Recognition of a response regulator receiver domain by a nanobody

An aspartate stands between two leucines on one face of a helix, a charged residue beside a largely hydrophobic patch. That patch is the binding site in this case, and it belongs to a response regulator receiver domain-containing protein from Polyangia. The binder is a nanobody (VHH) of 123 residues. All structures and changes in binding described here are computed, not measured.

Target sequence: MAHPGVVFLDDDKDLRDLFVDVVALLAERECLTVGSVDELVHNRKQVLGADLVILDINLGPGLPSGLDAYKWLREQNYRGQVVFLTGHAASHPLVAEARQFAGVRVYEKPLPVPTIARLLEREPD

Starting nanobody: EVQLVESGGGLVQPGRSLTLSCAASGFSISINAMGWYRQAPGKQRELVAAIFGGHTWYADSVKGRFTISRDNAKNSIYLQMNSLRPEDTALYYCAKIPLFLGPLGSSDEPDYWGQGTQVTVSS

Backbone model:
């Protein structure tokens, strides 16, 4: 199977399904969605081959967060683009921590489709 | 010029059905999120159903009774309303809504809407 080109981590299945259709509308790119950090890690080869990884910060109470996913990607020396999404206020501790990472953008939910289109058109270094 | 023209409203008895239609012009519905809003007298306008691609969303008050659909070739959307109740009485608007990566039902402000079609459910 070809590398997906874009990866979306979010624990909301309806949102994952919507993302697939948005990507299909905007670009004929392979799209992998995962619902947890465990699932992201289980798909390591496909994930590391993607140009863009979009990480929801809050994946549920007591579970690994989007920040844990980001730290794992850094440990894997991932070179593609990483973007965080958040549904919570900027003052939330996880959001504040995410904003401290250099070179990584944090967007608030809901994310406008034109913004997704621009992210999909960027090439990795 | 964007236009949305609703039709199919009327006076019906409780428990009956109606189908609302909306013809769109000036843009393609196939690449946009579309929805039906309603406004009952003295109440705020509320989104009752939305559609984008194969995705649909329904307000809890209409779930299981209403079905939104689209016909890309006619550039039109529809709302099948079954098992109508007096509380469904409202002016129903077809709308073009902004598409976001988020719940389809989270949009509060459509880009455009039409003049509306009245649905009255009364004995």
């Amino acid at each position: 199977m070809a590398h997906p080109g874009v990866v979306f981590l979010d624990d909301d299945k309806d949102l994952r399904d919507l993302f697939v259709d948005v990507v299909a509308l905007l670009a004929e790119r392979e799209c992998l969605t995962v619902g947890s950090v465990d699932e992201l890690v289980h798909n390591r080869k496909q994930v590391l081959g993607a140009d863009l990884v979009i990480l929801d910060i809050n994946l549920g109470p007591g579970l690994p967060s989007g920040l844990d996913a980001y730290k794992w990607l850094r440990e894997q020396n991932y070179r593609g683009q990483v973007v965080f999404l958040t549904g919570h206020a900027a003052s939330h501790p996880l959001v504040a921590e995410a904003r401290q990472f250099a070179g990584v953008r944090v967007y608030e939910k809901p994310l406008p489709v034109p913004t997704i289109a621009r992210l999909l058109e960027r090439e990795p270094d | 010029e964007v236009q949305l023209v609703e039709s199919g409203g009327g006076l019906v008895q409780p428990g009956r059905s109606l189908t609302l239609s909306c013809a769109a012009s000036g843009f393609s519905i196939s690449i946009n999120a579309m929805g039906w809003y309603r406004q009952a007298p003295g109440k705020q306008r509320e989104l009752v159903a939305a559609i984008f691609g194969g995705h649909t969303w329904y307000a809890d008050s209409v779930k299981g009774r209403f079905t939104i659909s689209r016909d890309n070739a006619k550039n039109s959307i529809y709302l099948q309303m079954n098992s109508l109740r007096p509380e469904d009485t409202a002016l129903y608007y077809c709308a073009k809504i902004p598409l976001f990566l988020g719940p389809l039902g989270s949009s509060d402000e459509p880009d455009y809407w039409g003049q509306g079609t009245q649905v009255t459910v009364s004995s």

Residues are numbered sequentially along each chain, not by an antibody scheme. The starting nanobody engages the site mainly through two of its complementarity-determining regions (CDRs). In CDR2, His55 hydrogen-bonds to the aspartate, target Asp21, and lies against it and its neighbours Asp17 and Leu18, while Phe52 covers target Leu18, Val22 and Leu25.

In CDR3, Leu99 rests on target Val113, and Phe100 lies along the target loop formed by Pro110, Leu111 and Pro112. Binder Leu101 reaches into a pocket lined by target Phe8, Leu15, Leu18, Phe19 and Ile116. Main-chain hydrogen bonds join Leu99 to target Val113 and Leu101 to target Leu111. Each trial mutates the baseline, meaning the best design so far, and is compared with it.

1. With Ser107Gly, the predicted complex is about as tight as that of the starting design, which remains the baseline. This CDR3 serine has no lasting contact with the target, which may be why its hydroxyl seems dispensable. The glycine variant cannot be placed reliably on the target, so that reading is tentative.

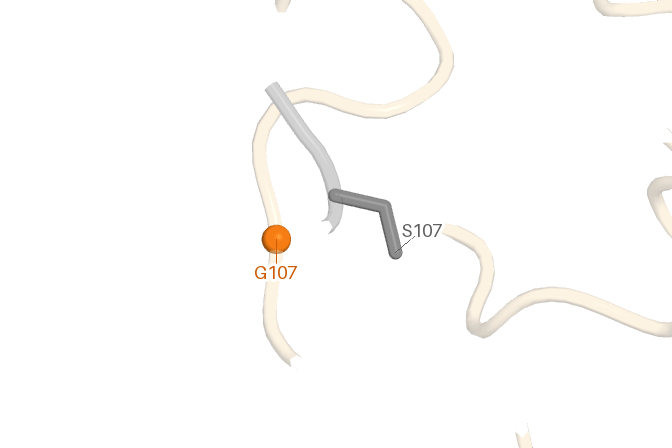
Ser107Gly laid onto the earlier design's pose, with the old side chain gray and the new residue orange; target residues, blue in close-ups, are too distant to appear here. Dashes in these pictures mark polar contacts in a single prediction; some don't hold up in repeat predictions, and the text doesn't count them.

2. The variant carrying Leu99Ile and Leu101Phe is predicted to perform worse than the baseline, and neither mutation is kept. These CDR3 leucines supply the main-chain hydrogen bonds to target Val113 and Leu111, and Leu101 also occupies the pocket. Isoleucine moves a branch next to the backbone, while phenylalanine asks the pocket to accept a larger, rigid ring. Either could disturb the fit, but the variant's pose is uncertain and the two effects cannot be separated.

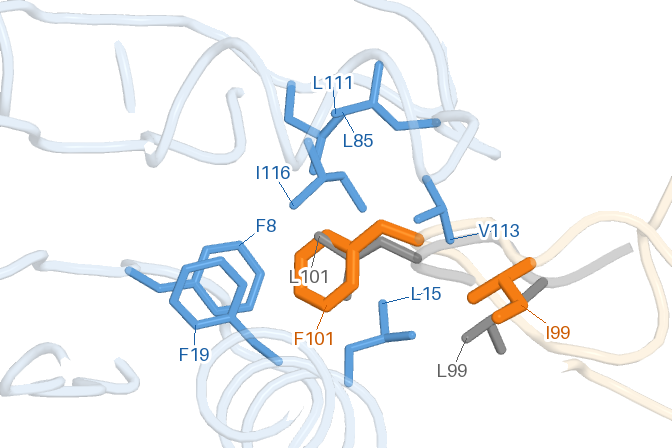
Leu99Ile and Leu101Phe, with target Phe8, Leu15, Phe19, Leu85, Leu111, Val113 and Ile116.

3. If Phe100Val is built into the nanobody, the target is expected to find it a far tighter partner. Where phenylalanine spans target Pro110, Leu111 and Pro112, valine rests on Pro110 alone. Binder Phe52 also loses contact with target Val22, and His55 stops packing against Asp21 while keeping its hydrogen bond. Lost contacts do not explain a gain, but a compact, β-branched residue may suit the backbone between Leu99 and Leu101 better than a bulky ring does. This variant becomes the baseline.

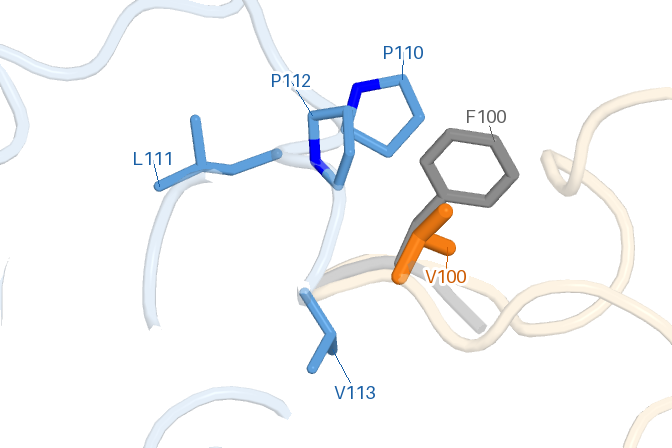
Phe100Val beside target Pro110, Leu111, Pro112 and Val113.

4. Following Val100Gly, the complex shows weaker computed binding, so valine stays. Its contact with target Pro110 gives way to glancing approaches to Leu18 and the stretch from Pro110 to Val113. Binder Leu101 picks up a contact with target Leu85, which evidently does not compensate. Removing the side chain probably costs both a small hydrophobic contact and some restraint on the CDR3 backbone.

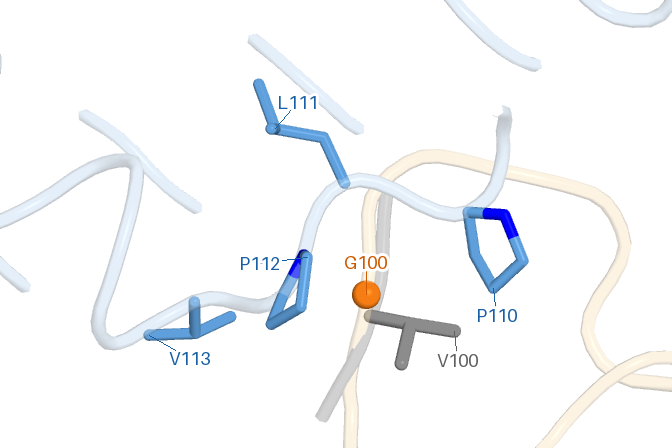
Val100Gly beside target Pro110, Leu111, Pro112 and Val113.

5. Taken alone, Gly105Ile is predicted to make the nanobody bind far less tightly than the baseline, and it is set aside. Neither residue at this CDR3 position holds a contact with the target, and the only new packing is between binder His55 and target Asp21. The contacts leave the loss unexplained. Glycine may allow the loop a bend that isoleucine resists.

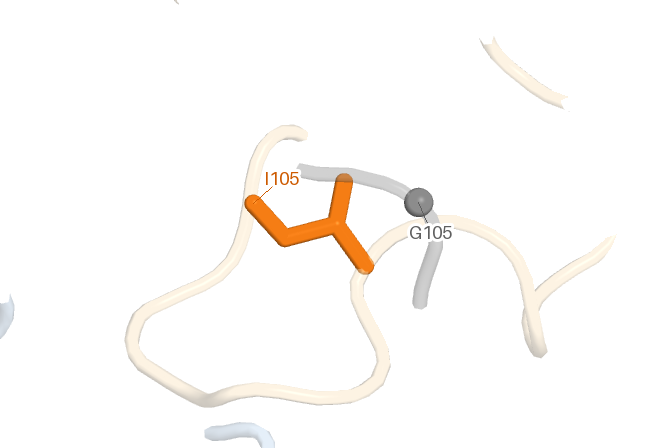
Gly105Ile, with no target residue near enough to be drawn.

6. The computed effect of Phe52Leu together with Leu101Val is a large reduction in target engagement, and the baseline stands. Before mutation, the Phe52 ring covers target Leu18 and Leu25, and Leu101 extends into the pocket. Both replacements are hydrophobic but smaller, so they may fall short of these surfaces. No dependable structure emerges for the variant, and the loss cannot be assigned to either mutation alone.

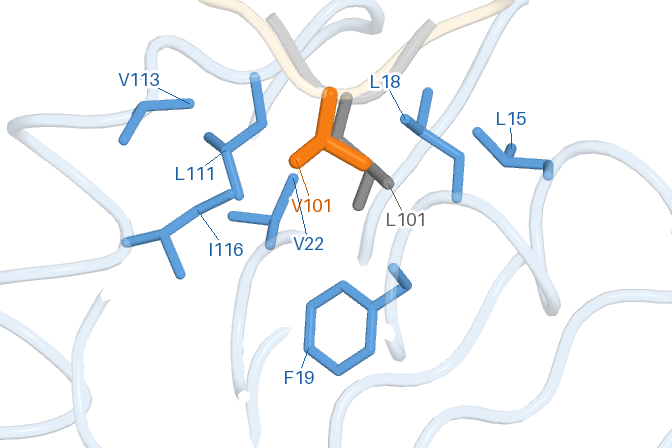
Leu101Val among target Leu15, Leu18, Phe19, Val22, Leu111, Val113 and Ile116.

7. The complex formed by the nanobody bearing Val100Pro is predicted to be far looser than the baseline complex, and the mutation is dropped. Valine sits against target Pro110, whereas the proline variant has no well-defined placement. Proline is similarly small and nonpolar, but its ring restricts the backbone, plausibly misaligning the main-chain hydrogen bonds on either side.

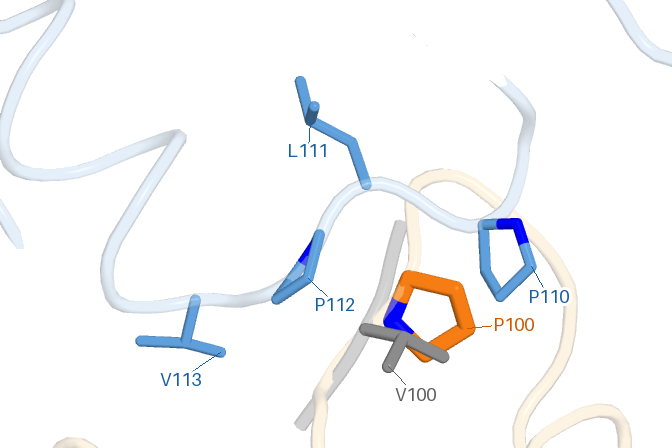
Val100Pro with target Pro110, Leu111, Pro112 and Val113.

8. Against the target, the Val100Thr variant performs far worse in the prediction than the baseline, which is retained. Threonine touches target Leu111 and Pro112 as well as Pro110, so wider contact again fails to help. It has nearly the shape of valine, with a hydroxyl in place of a methyl group. The likely cost is drawing that hydroxyl out of water and onto a nonpolar surface.

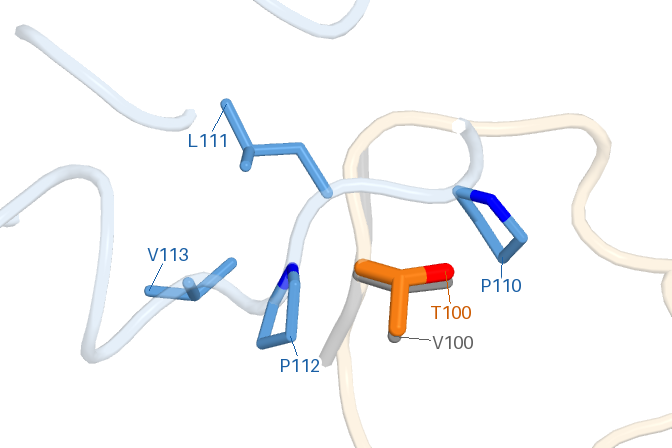
Val100Thr with target Pro110, Leu111, Pro112 and Val113.

9. Introducing Ser107Asp is expected to give the target a far looser partner, so serine is kept. Like serine, the aspartate forms no persistent contact with the target, although binder His55 regains its packing against target Asp21. These contacts do not account for the result. Since glycine is tolerated here in the starting design, the added negative charge is a more plausible cause than the loss of serine.

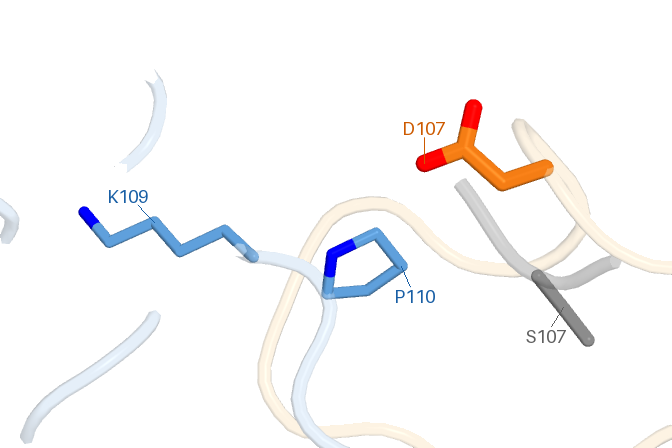
Ser107Asp, with the old binder laid onto the new pose and target Lys109 and Pro110 drawn.

10. After His55Asn, modelled binding is severely impaired, and the baseline is unchanged. Histidine lies against target Asp17 and Leu18 while hydrogen-bonding to Asp21. Asparagine can also donate a hydrogen bond, but it is shorter and lacks the ring, so it may be unable to do both jobs. The variant's pose is too uncertain to confirm this.

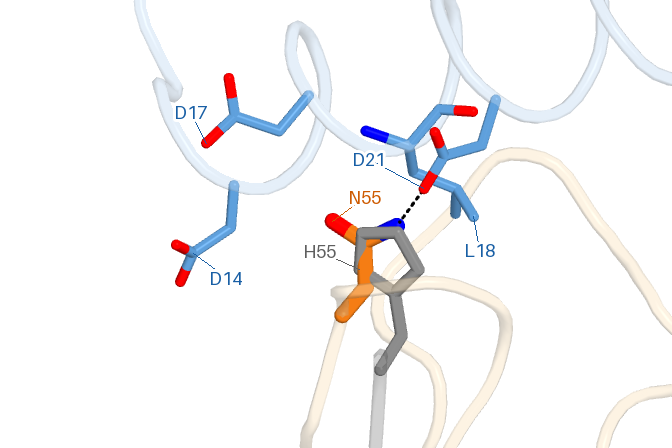
His55Asn facing target Asp14, Asp17, Leu18 and Asp21.

11. On its own, Leu101His is predicted to leave the nanobody bound far less tightly than the baseline, and leucine stays. The pocket around it, formed by target Phe8, Leu15, Leu18, Phe19 and Ile116, is lined with hydrocarbon side chains. These offer no good partners for the ring nitrogens of histidine, so burial there is probably costly. That inference rests on the leucine complex, because the variant yields no reliable pose.

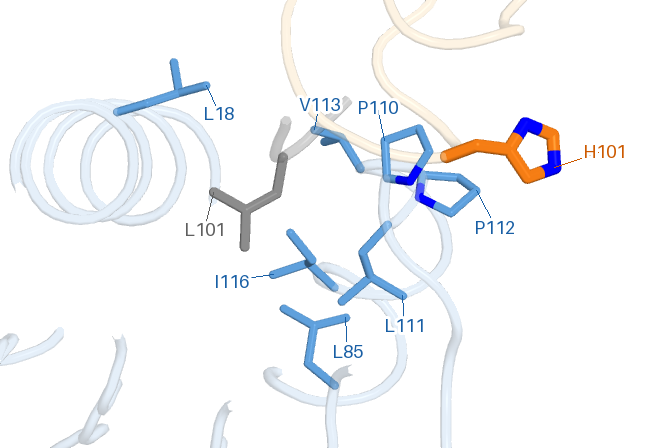
Leu101His laid onto the earlier design's pose, with target residues including Leu18, Leu85, Leu111 and Ile116.

12. The combined effect of Ile31Asn and Trp57Asn is an improvement in predicted target engagement, and both mutations enter the baseline. In CDR1, Asn31 rests against target Leu25, as isoleucine does before it. In CDR2, position 57 has no stable contact with the target in either form. Each mutation trades a hydrophobic side chain for a polar one outside the pocket, but the contacts reveal neither why this helps nor which change is responsible.

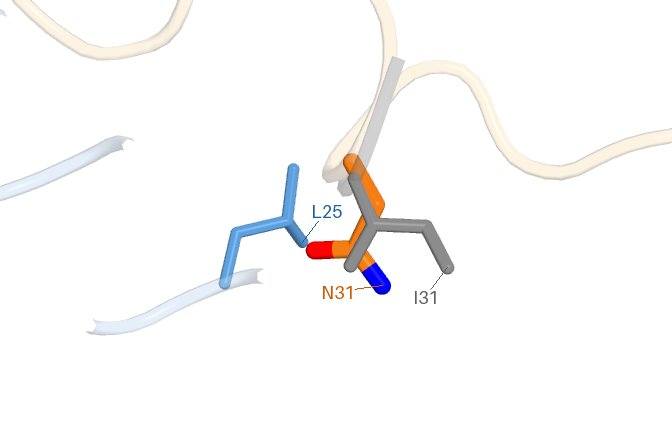
Ile31Asn next to target Leu25.

13. With His55Tyr, the modelled complex is far looser than with the new baseline, so histidine is retained. Tyrosine keeps the contact with target Leu18 and reaches Asp14, but gives up Asp17 and the hydrogen bond to Asp21. Binder Phe52 now touches Asp21, though its ring cannot replace that bond. Together with the asparagine result, this suggests that the position needs a hydrogen-bond donor at just the reach that histidine provides.

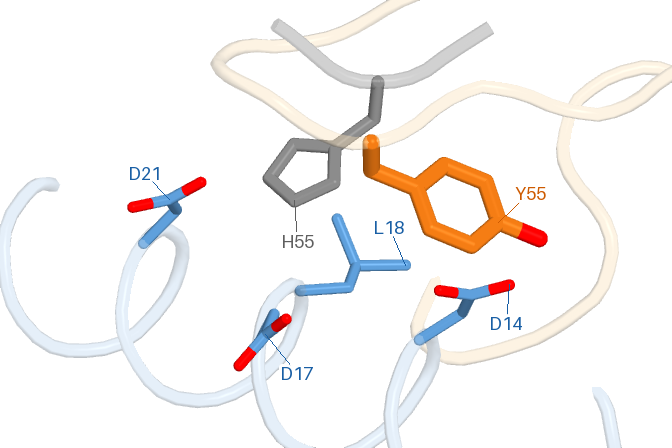
His55Tyr facing target Asp14, Asp17, Leu18 and Asp21.

14. Tried on the baseline that now carries Asn31 and Asn57, Val100Thr is again predicted to perform worse, and it is not adopted. This time the contact moves from target Pro110 to Pro112. The penalty is smaller than in trial 8, but its direction holds across different backgrounds and contact patterns, which supports a preference for methyl over hydroxyl here.

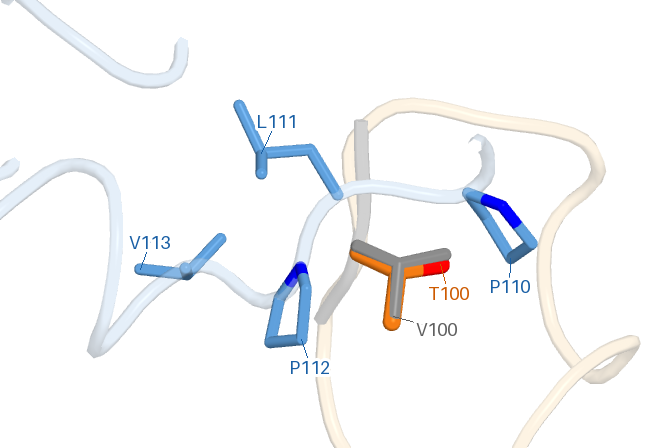
Val100Thr alongside target Pro110, Leu111, Pro112 and Val113.

15. If Gly53Lys is added, the target is expected to find the nanobody a tighter partner, and this variant becomes the baseline. Glycine at this CDR2 position has no sustained contact with the target, whereas lysine lies against Asp21, the residue to which binder His55 hydrogen-bonds. A positive charge plausibly complements a helix that displays Asp14, Asp17 and Asp21, although the modelled contact is one of packing and does not establish a salt bridge.

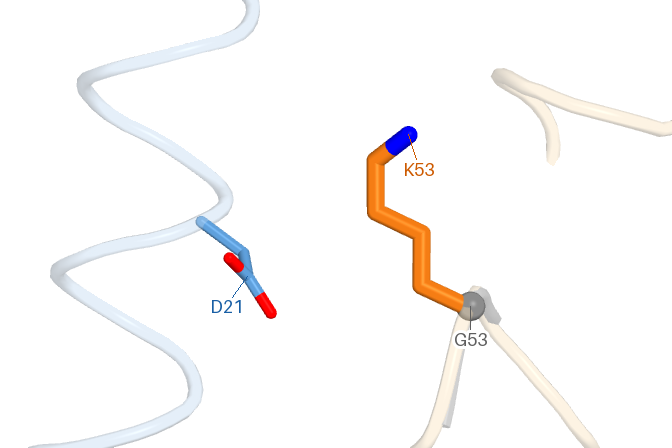
Gly53Lys next to target Asp21.

16. Following Phe52Ile, the complex shows greatly impaired binding in the prediction, and phenylalanine is kept. Its ring lies against target Leu18 and Leu25, both of which isoleucine only grazes. Binder Lys53 gains a contact with Leu25 without making up the difference. Hydrophobicity alone seems insufficient, perhaps because bridging leucines two helical turns apart takes the breadth of a ring.

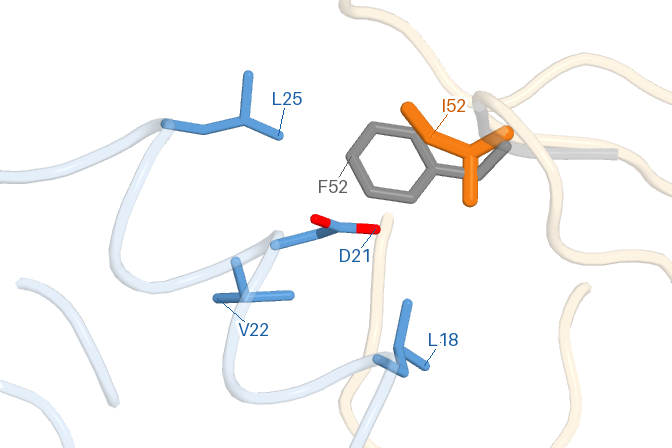
Phe52Ile opposite target Leu18, Asp21, Val22 and Leu25.

17. By itself, Leu101Pro is predicted to make binding far weaker than in the baseline, and it is not carried forward. Leucine both fills the pocket and forms a main-chain hydrogen bond with target Leu111. Proline has less reach, lacks an amide hydrogen and constrains the backbone, so it may compromise both roles. Where the variant would sit remains unresolved.

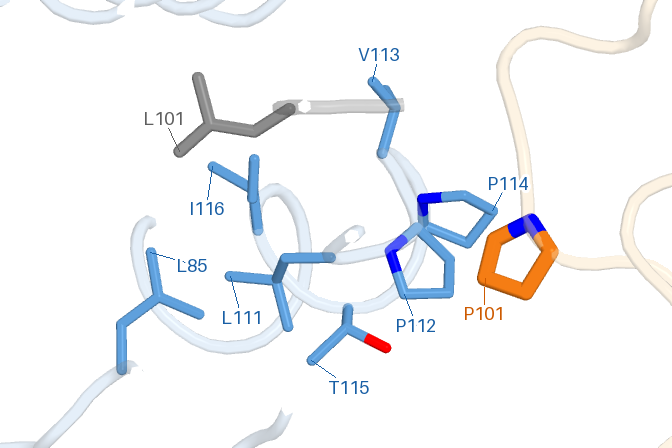
Leu101Pro laid onto the earlier design's pose, with target Leu85 and the stretch from Leu111 to Ile116.

The best design overall is the variant from trial 15, which carries Ile31Asn, Gly53Lys, Trp57Asn and Phe100Val. It is predicted to bind far better than the starting nanobody, and its interface is modelled with confidence.

Final nanobody: EVQLVESGGGLVQPGRSLTLSCAASGFSISNNAMGWYRQAPGKQRELVAAIFKGHTNYADSVKGRFTISRDNAKNSIYLQMNSLRPEDTALYYCAKIPLVLGPLGSSDEPDYWGQGTQVTVSS

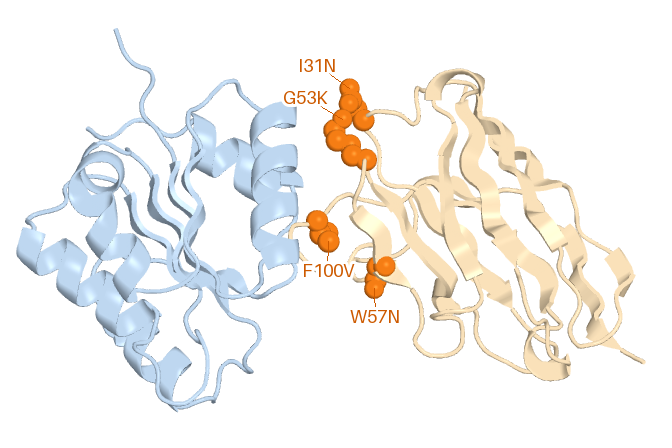
The whole final complex, with the target pale blue, the binder pale orange and the side chains that differ from the start shown as orange spheres.

For this target, the predictions favor a binder that places a leucine at position 101, in the pocket formed by target Phe8, Leu15, Leu18, Phe19 and Ile116, and pairs the backbones of Leu99 and Leu101 with target Val113 and Leu111. Between those two binder residues, position 100 is best served by a compact, nonpolar valine against target Pro110. Phenylalanine, glycine, proline and threonine all fare worse there.

Along the target helix, the predictions favor an aromatic Phe52 across Leu18 and Leu25, with His55 hydrogen-bonded to target Asp21 and Lys53 lying against the same aspartate. Asparagines at binder positions 31 and 57 are supported only as a pair. The changes to avoid are histidine or proline in the pocket, a smaller aliphatic residue at 52, and asparagine or tyrosine at 55. The predictions also disfavor isoleucine at 105 and aspartate at 107, even though neither CDR3 position holds a contact with the target.